Shaping a nanobody against an Alicyclobacillus cupredoxin-like protein

The target is a cupredoxin-like domain-containing protein from Alicyclobacillus, and the sequence shown may be just one domain of it.

Target sequence: MPRWMAAAAVCLVCVFPANAEAAARTVEIQATDQGFVPANVIAMVDQPIHLHVVNKGTRVHQFSIPFYRIFSRNLGPGEVTDIEFAPWTQGRYEMASDPGGNMSPEFRGWFIVTDQK

The site includes a loop from Pro66 to Phe71, a strand from Asp82 to Phe85, and nearby Trp88 and Gln90. The binder is a nanobody, numbered sequentially along its chain.

Starting binder: DVQLVESGGGSVQAGGSLRLSCAASGKTSNIYLMGWFRQAPGKEREGVAAGDYERGLIYYADSVKGRFTVSLDNAENTVYLQMNSLKPEDTALYYCAAPKYDYSDGILRIFPVYWGQGTQVTVSS

In silico complex, binder last:
Amino acid sequence: MPRWMAAAAVCLVCVFPANAEAAARTVEIQATDQGFVPANVIAMVDQPIHLHVVNKGTRVHQFSIPFYRIFSRNLGPGEVTDIEFAPWTQGRYEMASDPGGNMSPEFRGWFIVTDQK
Amino acid sequence: DVQLVESGGGSVQAGGSLRLSCAASGKTSNIYLMGWFRQAPGKEREGVAAGDYERGLIYYADSVKGRFTVSLDNAENTVYLQMNSLKPEDTALYYCAAPKYDYSDGILRIFPVYWGQGTQVTVSS
């Protein structure tokens, strides 16, 4: 009996069967001149995530999640930064673009870590 | 490896103050990246204060901004959380945590975080 059929058919409330330690889920985040797209990113505690951040705007932007001590370099138009980790604490955490590094972000979003208990 | 020990918790009346300590020991302690977190019973764990202490970029949760202050003592390898104007809503188990970073392949990788046991803070009305 194919094992893949049983998993796919039964799990209506599951977002996705997670198996591969070889690959983190990749989320693309676009820094535009108006804000992040998406403005809210959902992750799961202890599950690897890969954030692929690209500046799609015309100005310099930056990506940070201060409570995870993530601070990218400034990103010129078209530039990218990649971050991979397994979040360790559930909660709602600010994502920010602060290219001046002066704690006055030009815009914010939310990095939301859930514990599906 | 790295050991983190929180201390300074206790019970105080609303409006009071407490000073928490997070002492790091071990081979490669980087106290400049330590963060403070808390968890009340039945609530999600939340960040309280974190950032890059070496560069002076410190972020506070909105609920504690202006009341809590982080400071660093390099000689004692210790990070402090000064908590003033305490409210019953600040009642929680307080943790410190330190990350490990690797950027050698062009991807910023953050490896497992070390936590202490936590120190209880109870604020009575």

Nothing here is measured: all structures and outcomes are predictions. Each step alters the best design so far, called the parent.

The binder's Val113, in CDR3, has no steady contact with the target. Is predicted binding better with V113I? No, it is about the same, and the parent stays. The longer isoleucine reaches the target's Trp88, but this contact apparently adds little.

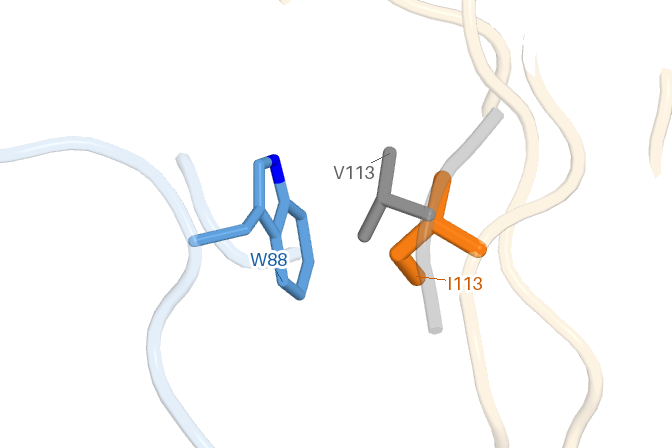
V113I beside the target's Trp88, with the old side chain gray, the new one orange and target residues blue. Throughout, dashed lines are the polar contacts of just the one model drawn; some don't hold up in repeat predictions, and the text doesn't count them.

Ala97 in CDR3 makes a backbone hydrogen bond to the target's Arg69. Does A97T damage the interface? No, it is predicted to benefit binding and is carried forward. Threonine hydrogen-bonds to Arg69, and the binder's Phe37 now rests against the target's Thr89. A polar side chain plausibly suits the arginine better than a methyl group does.

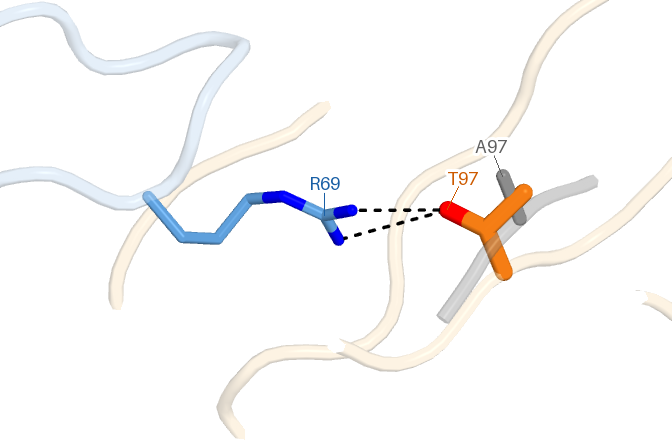
A97T with the target's Arg69.

Leu108 in CDR3 pairs its backbone with the target's Asp82 and Glu84 and packs against Ile83. True or false: L108Y makes a weaker binder. False, predicted binding strengthens, and this becomes the parent. Tyrosine keeps the backbone pairing, but packing on Ile83 is lost both here and at the binder's Ile107, and its Arg109 stops packing on Glu84. These contacts do not explain the gain.

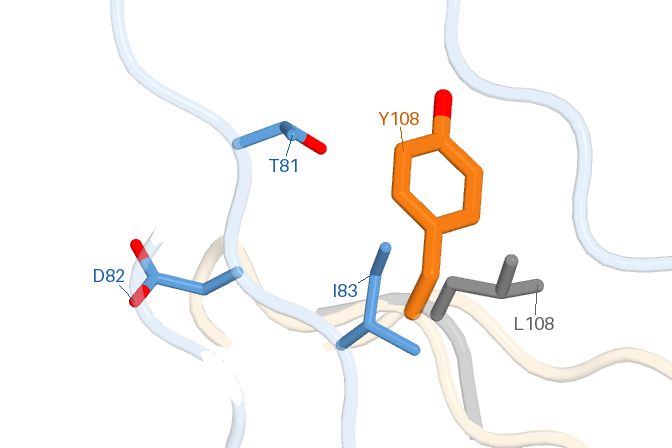
L108Y with the target's Thr81, Asp82 and Ile83.

Tyr59 in CDR2 lies against the target's Pro66 and Phe67. Does the binder do better with Y59F? No, predicted binding is worse, so tyrosine stays. Phenylalanine keeps only Pro66, and new framework contacts with the target's Trp88 and Gln90 do not compensate. The hydroxyl may help position the ring.

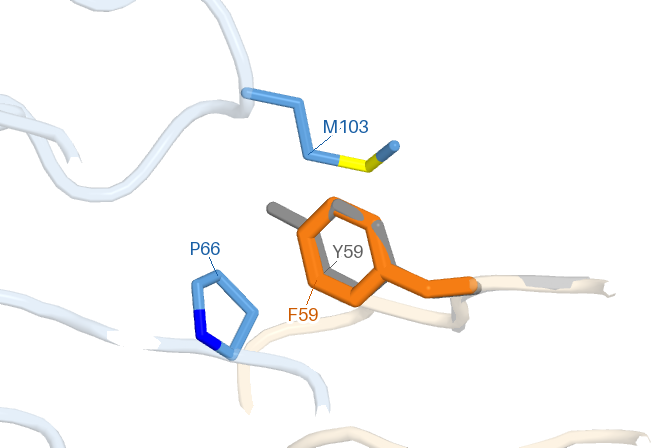
Y59F with the target's Pro66 and Met103, the old binder overlaid on the new pose.

Arg109 in CDR3 forms a salt bridge with the target's Glu84. Does R109D harm the interface? Yes, predicted binding suffers greatly, and the substitution is dropped. The model cannot place the binder with confidence. The likely cause is that aspartate replaces an attraction with repulsion between negative charges.

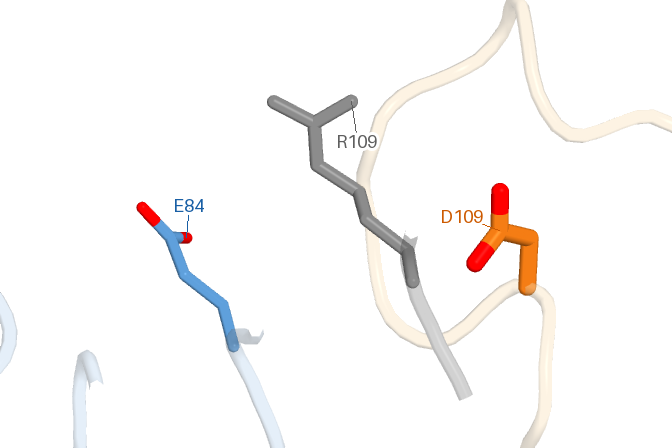
R109D with the target's Glu84.

Ile107 in CDR3 packs against the target's His50 and Asp82. True or false: I107R weakens binding. True, it is predicted to be far weaker, and isoleucine stays. Arginine keeps those contacts and even adds a salt bridge to Glu84, so the contacts alone do not account for the loss. Perhaps a long, charged chain fits this spot less well than a compact, nonpolar one.

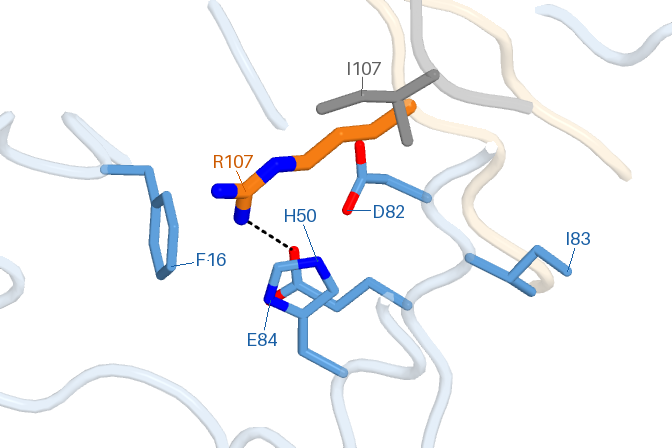
I107R with the target's Phe16, His50, Asp82, Ile83 and Glu84.

In the parent's current model, Thr97 and Ala98 only graze the target's Arg69, while Tyr108 pairs with the Asp82 and Glu84 backbone. Is binding better with T97Y, A98G and Y108Q together? Yes, it is predicted to be better, and all three are carried forward. Tyr97 hydrogen-bonds to Arg69 and packs against both it and Trp88, while Gly98 has no steady contact. Gln108 keeps the pairing and packs on Ile83. The binder's Gly47 gains backbone bonding with the target's Gln90, though its Ile110 loses that with Glu84. Fuller packing may help, but this step cannot credit any single substitution.

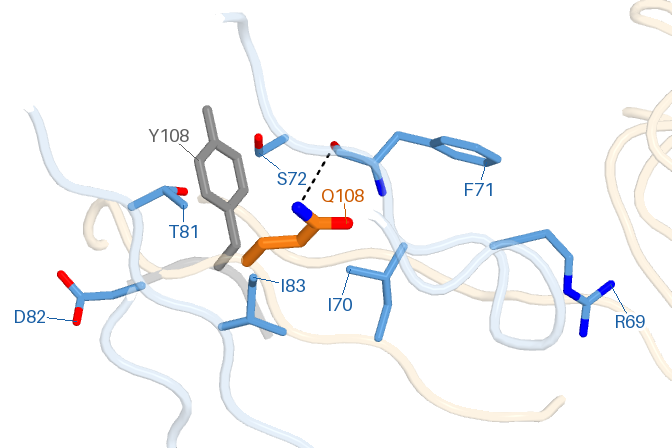
Y108Q with the target's Arg69 to Ser72 and Thr81 to Ile83.

Gly51 in CDR2 brushes the target's Pro66 and Arg69, and Arg109 bridges to Glu84. Ile110 in CDR3 nestles among the target's Arg69, Ile70, Phe85 and Trp88. Do G51V, R109H and I110M damage the interface? Yes, predicted binding suffers badly, and the parent stays. Val51 finds no steady partner, and His109 hardly reaches Glu84. Met110 bonds to the Glu84 backbone but packs only on Phe85, and the binder's Tyr97 lets go of Arg69. The lost salt bridge and thinner packing could both contribute.

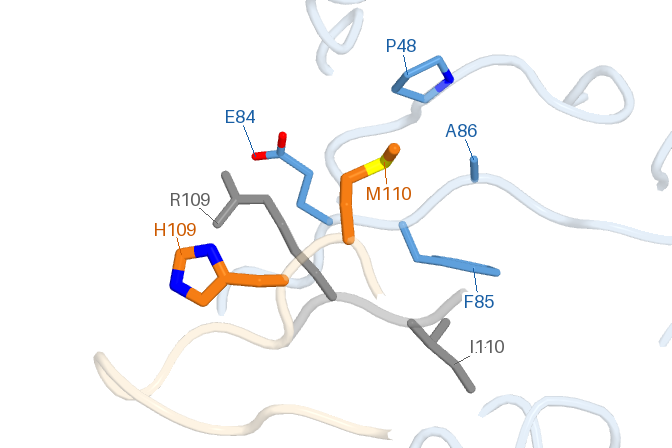
I110M and R109H with the target's Pro48, Glu84, Phe85 and Ala86, the old binder overlaid on the new pose.

Arg55 in CDR2 lightly touches the target's Phe71 and Met103. Ile107 now covers His50 and Asp82 to Glu84, with Arg109 also on Glu84. True or false: R55I, I107V and R109A make a weaker binder. True, predicted binding is far weaker, and none is kept. No reliable pose emerges. Alanine cannot form the salt bridge and valine offers less packing surface, but the blame cannot be divided.

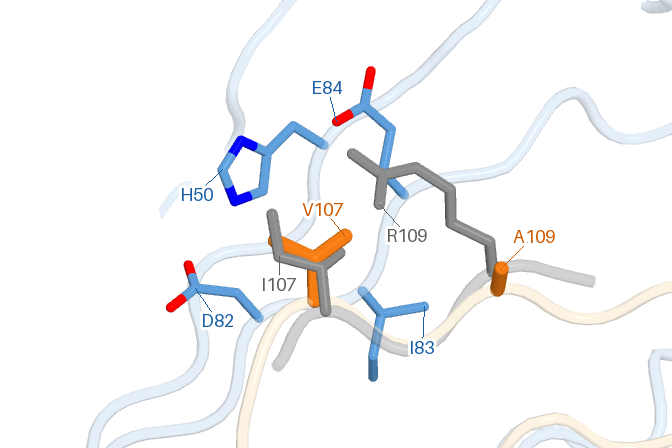
I107V and R109A with the target's His50, Asp82, Ile83 and Glu84.

Asp52 in CDR2 rests on the target's Phe71, Pro99 in CDR3 on Arg69, and Ile107 on His50 and the strand. Does binding improve with D52E, P99G and I107Q? No, it is predicted to be far worse, and the parent stays. The binder's placement is uncertain. Glycine may loosen CDR3, and glutamine brings polarity to position 107, though neither is tested alone.

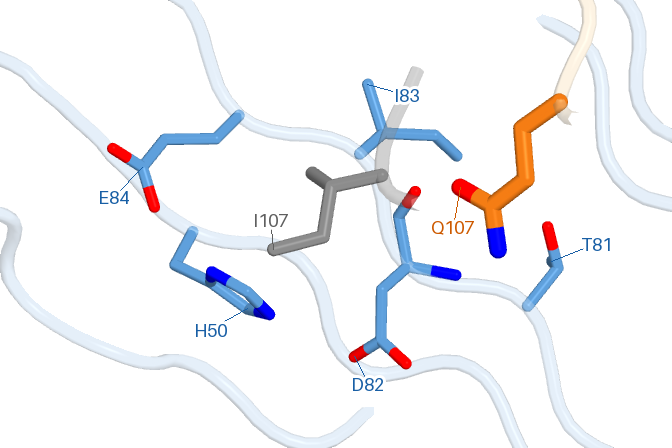
I107Q with the target's His50 and Thr81 to Glu84, the variant overlaid on the earlier pose.

Gly51 and Arg55 only skim the target's loop, whereas Ile110 sits between loop and strand. Do G51Y, R55Q and I110W hurt the interface? Yes, predicted binding falls sharply, and they are discarded. The pose shifts, with Tyr51 making no steady contact and Gln55 grazing Phe71. Trp110 packs on Arg69 and bonds to the Glu84 backbone, but no longer packs on Ile70, Phe85 or Trp88. Added bulk at 51 or 110 may displace the binder.

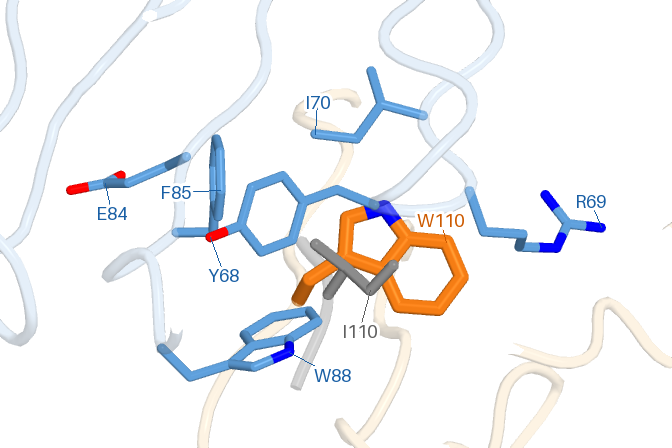
I110W with the target's Tyr68, Arg69, Ile70, Glu84, Phe85 and Trp88.

Tyr97 hydrogen-bonds to the target's Arg69 and packs against it and Trp88. True or false: Y97A weakens binding. True, predicted binding is weaker, so tyrosine stays. Alanine scarcely touches Arg69, and the binder's Gly47 loses its bonding with Gln90. This single change suggests that side chain 97 does real work in the parent.

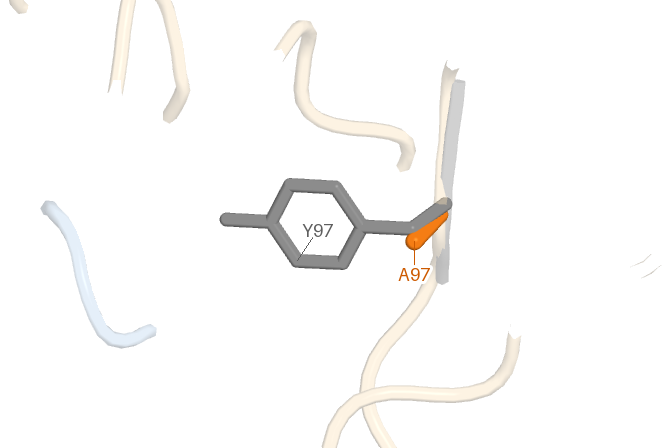
Y97A, with the old binder overlaid on the new pose and no target residue close enough to draw.

Leu33 in CDR1 holds the target's Arg69 by packing and a backbone hydrogen bond. Ala50 in CDR2 touches Phe67, and Gln108 pairs with the strand. Is binding better with L33E, A50W and Q108R? No, it is predicted to be far worse, and the parent stays. No trustworthy pose is found. Glutamate might seem a natural partner for Arg69, but burying charge or crowding Phe67 could be costly, and the effects cannot be separated.

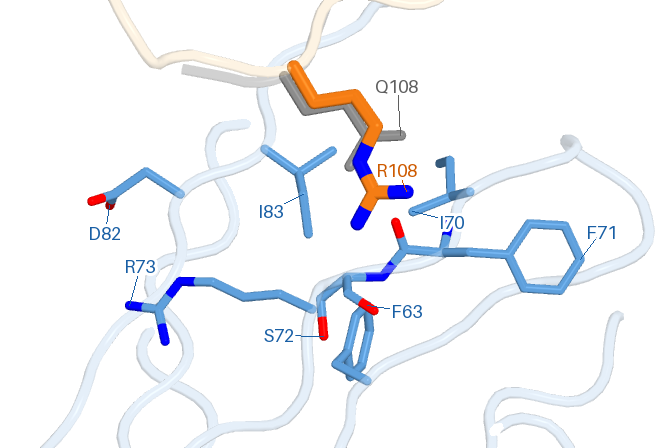
Q108R with the target's Phe63, Ile70 to Arg73, Asp82 and Ile83, the variant overlaid on the earlier pose.

Tyr101 in CDR3 packs on the target's Arg69 and hydrogen-bonds to its backbone. Does Y101W damage the interface? No, predicted binding holds about level, and the parent stays. Tryptophan preserves both interactions, probably because it too combines an aromatic ring with a hydrogen-bond donor.

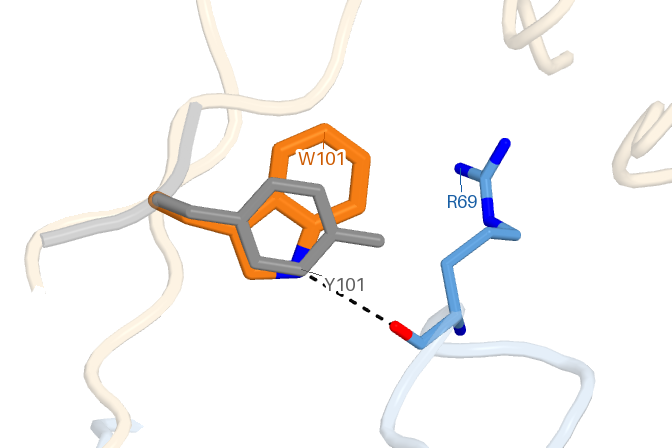
Y101W with the target's Arg69.

The parent's Tyr97 still contacts the target's Arg69 and Trp88. True or false: Y97Q makes a weaker binder. False, predicted binding barely shifts, and the parent stays. Glutamine gives up the packing but keeps the hydrogen bond to Arg69. Set beside alanine, this suggests that the polar contact matters more than the ring.

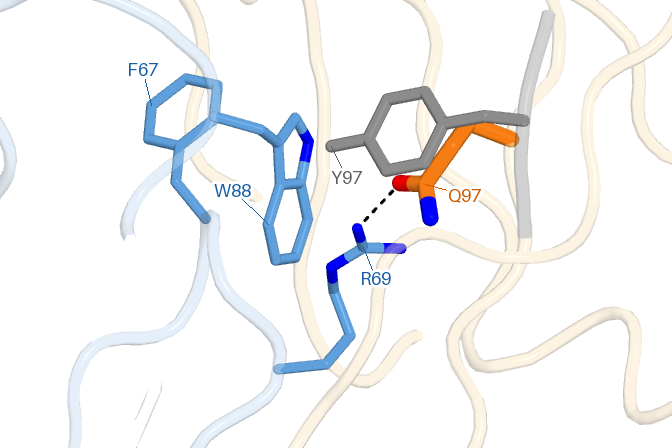
Y97Q with the target's Phe67, Arg69 and Trp88.

The best design differs from the start by A97Y, A98G and L108Q. It is predicted to bind far better, with a confidently modelled interface.

Final binder: DVQLVESGGGSVQAGGSLRLSCAASGKTSNIYLMGWFRQAPGKEREGVAAGDYERGLIYYADSVKGRFTVSLDNAENTVYLQMNSLKPEDTALYYCYGPKYDYSDGIQRIFPVYWGQGTQVTVSS

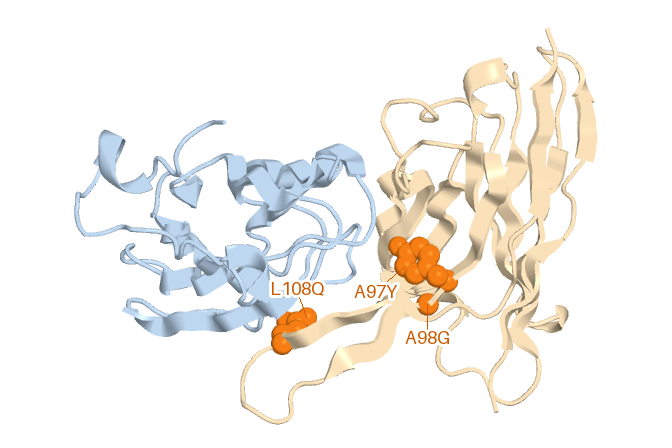
The final complex, with the target pale blue, the binder pale orange and side chains that differ from the start as orange spheres.

The predictions favor a binder that surrounds the target's Arg69 and runs CDR3 along its Asp82 to Glu84 strand. At the loop, they favor a hydrogen-bonding side chain at binder position 97, tyrosine or tryptophan at 101, and tyrosine over phenylalanine at 59. The binder's Leu33 and Pro99 also pack on Arg69, although neither is changed alone.

Along the strand, they favor isoleucine at binder position 107 and arginine at 109, facing the target's Glu84. Position 108 pairs through its backbone and accepts quite different side chains. Isoleucine at 110 links loop and strand, and its replacements fare poorly, though only in combinations. Avoid a negative charge at 109, arginine at 107 and alanine at 97, and do not assume that an extra contact means stronger predicted binding.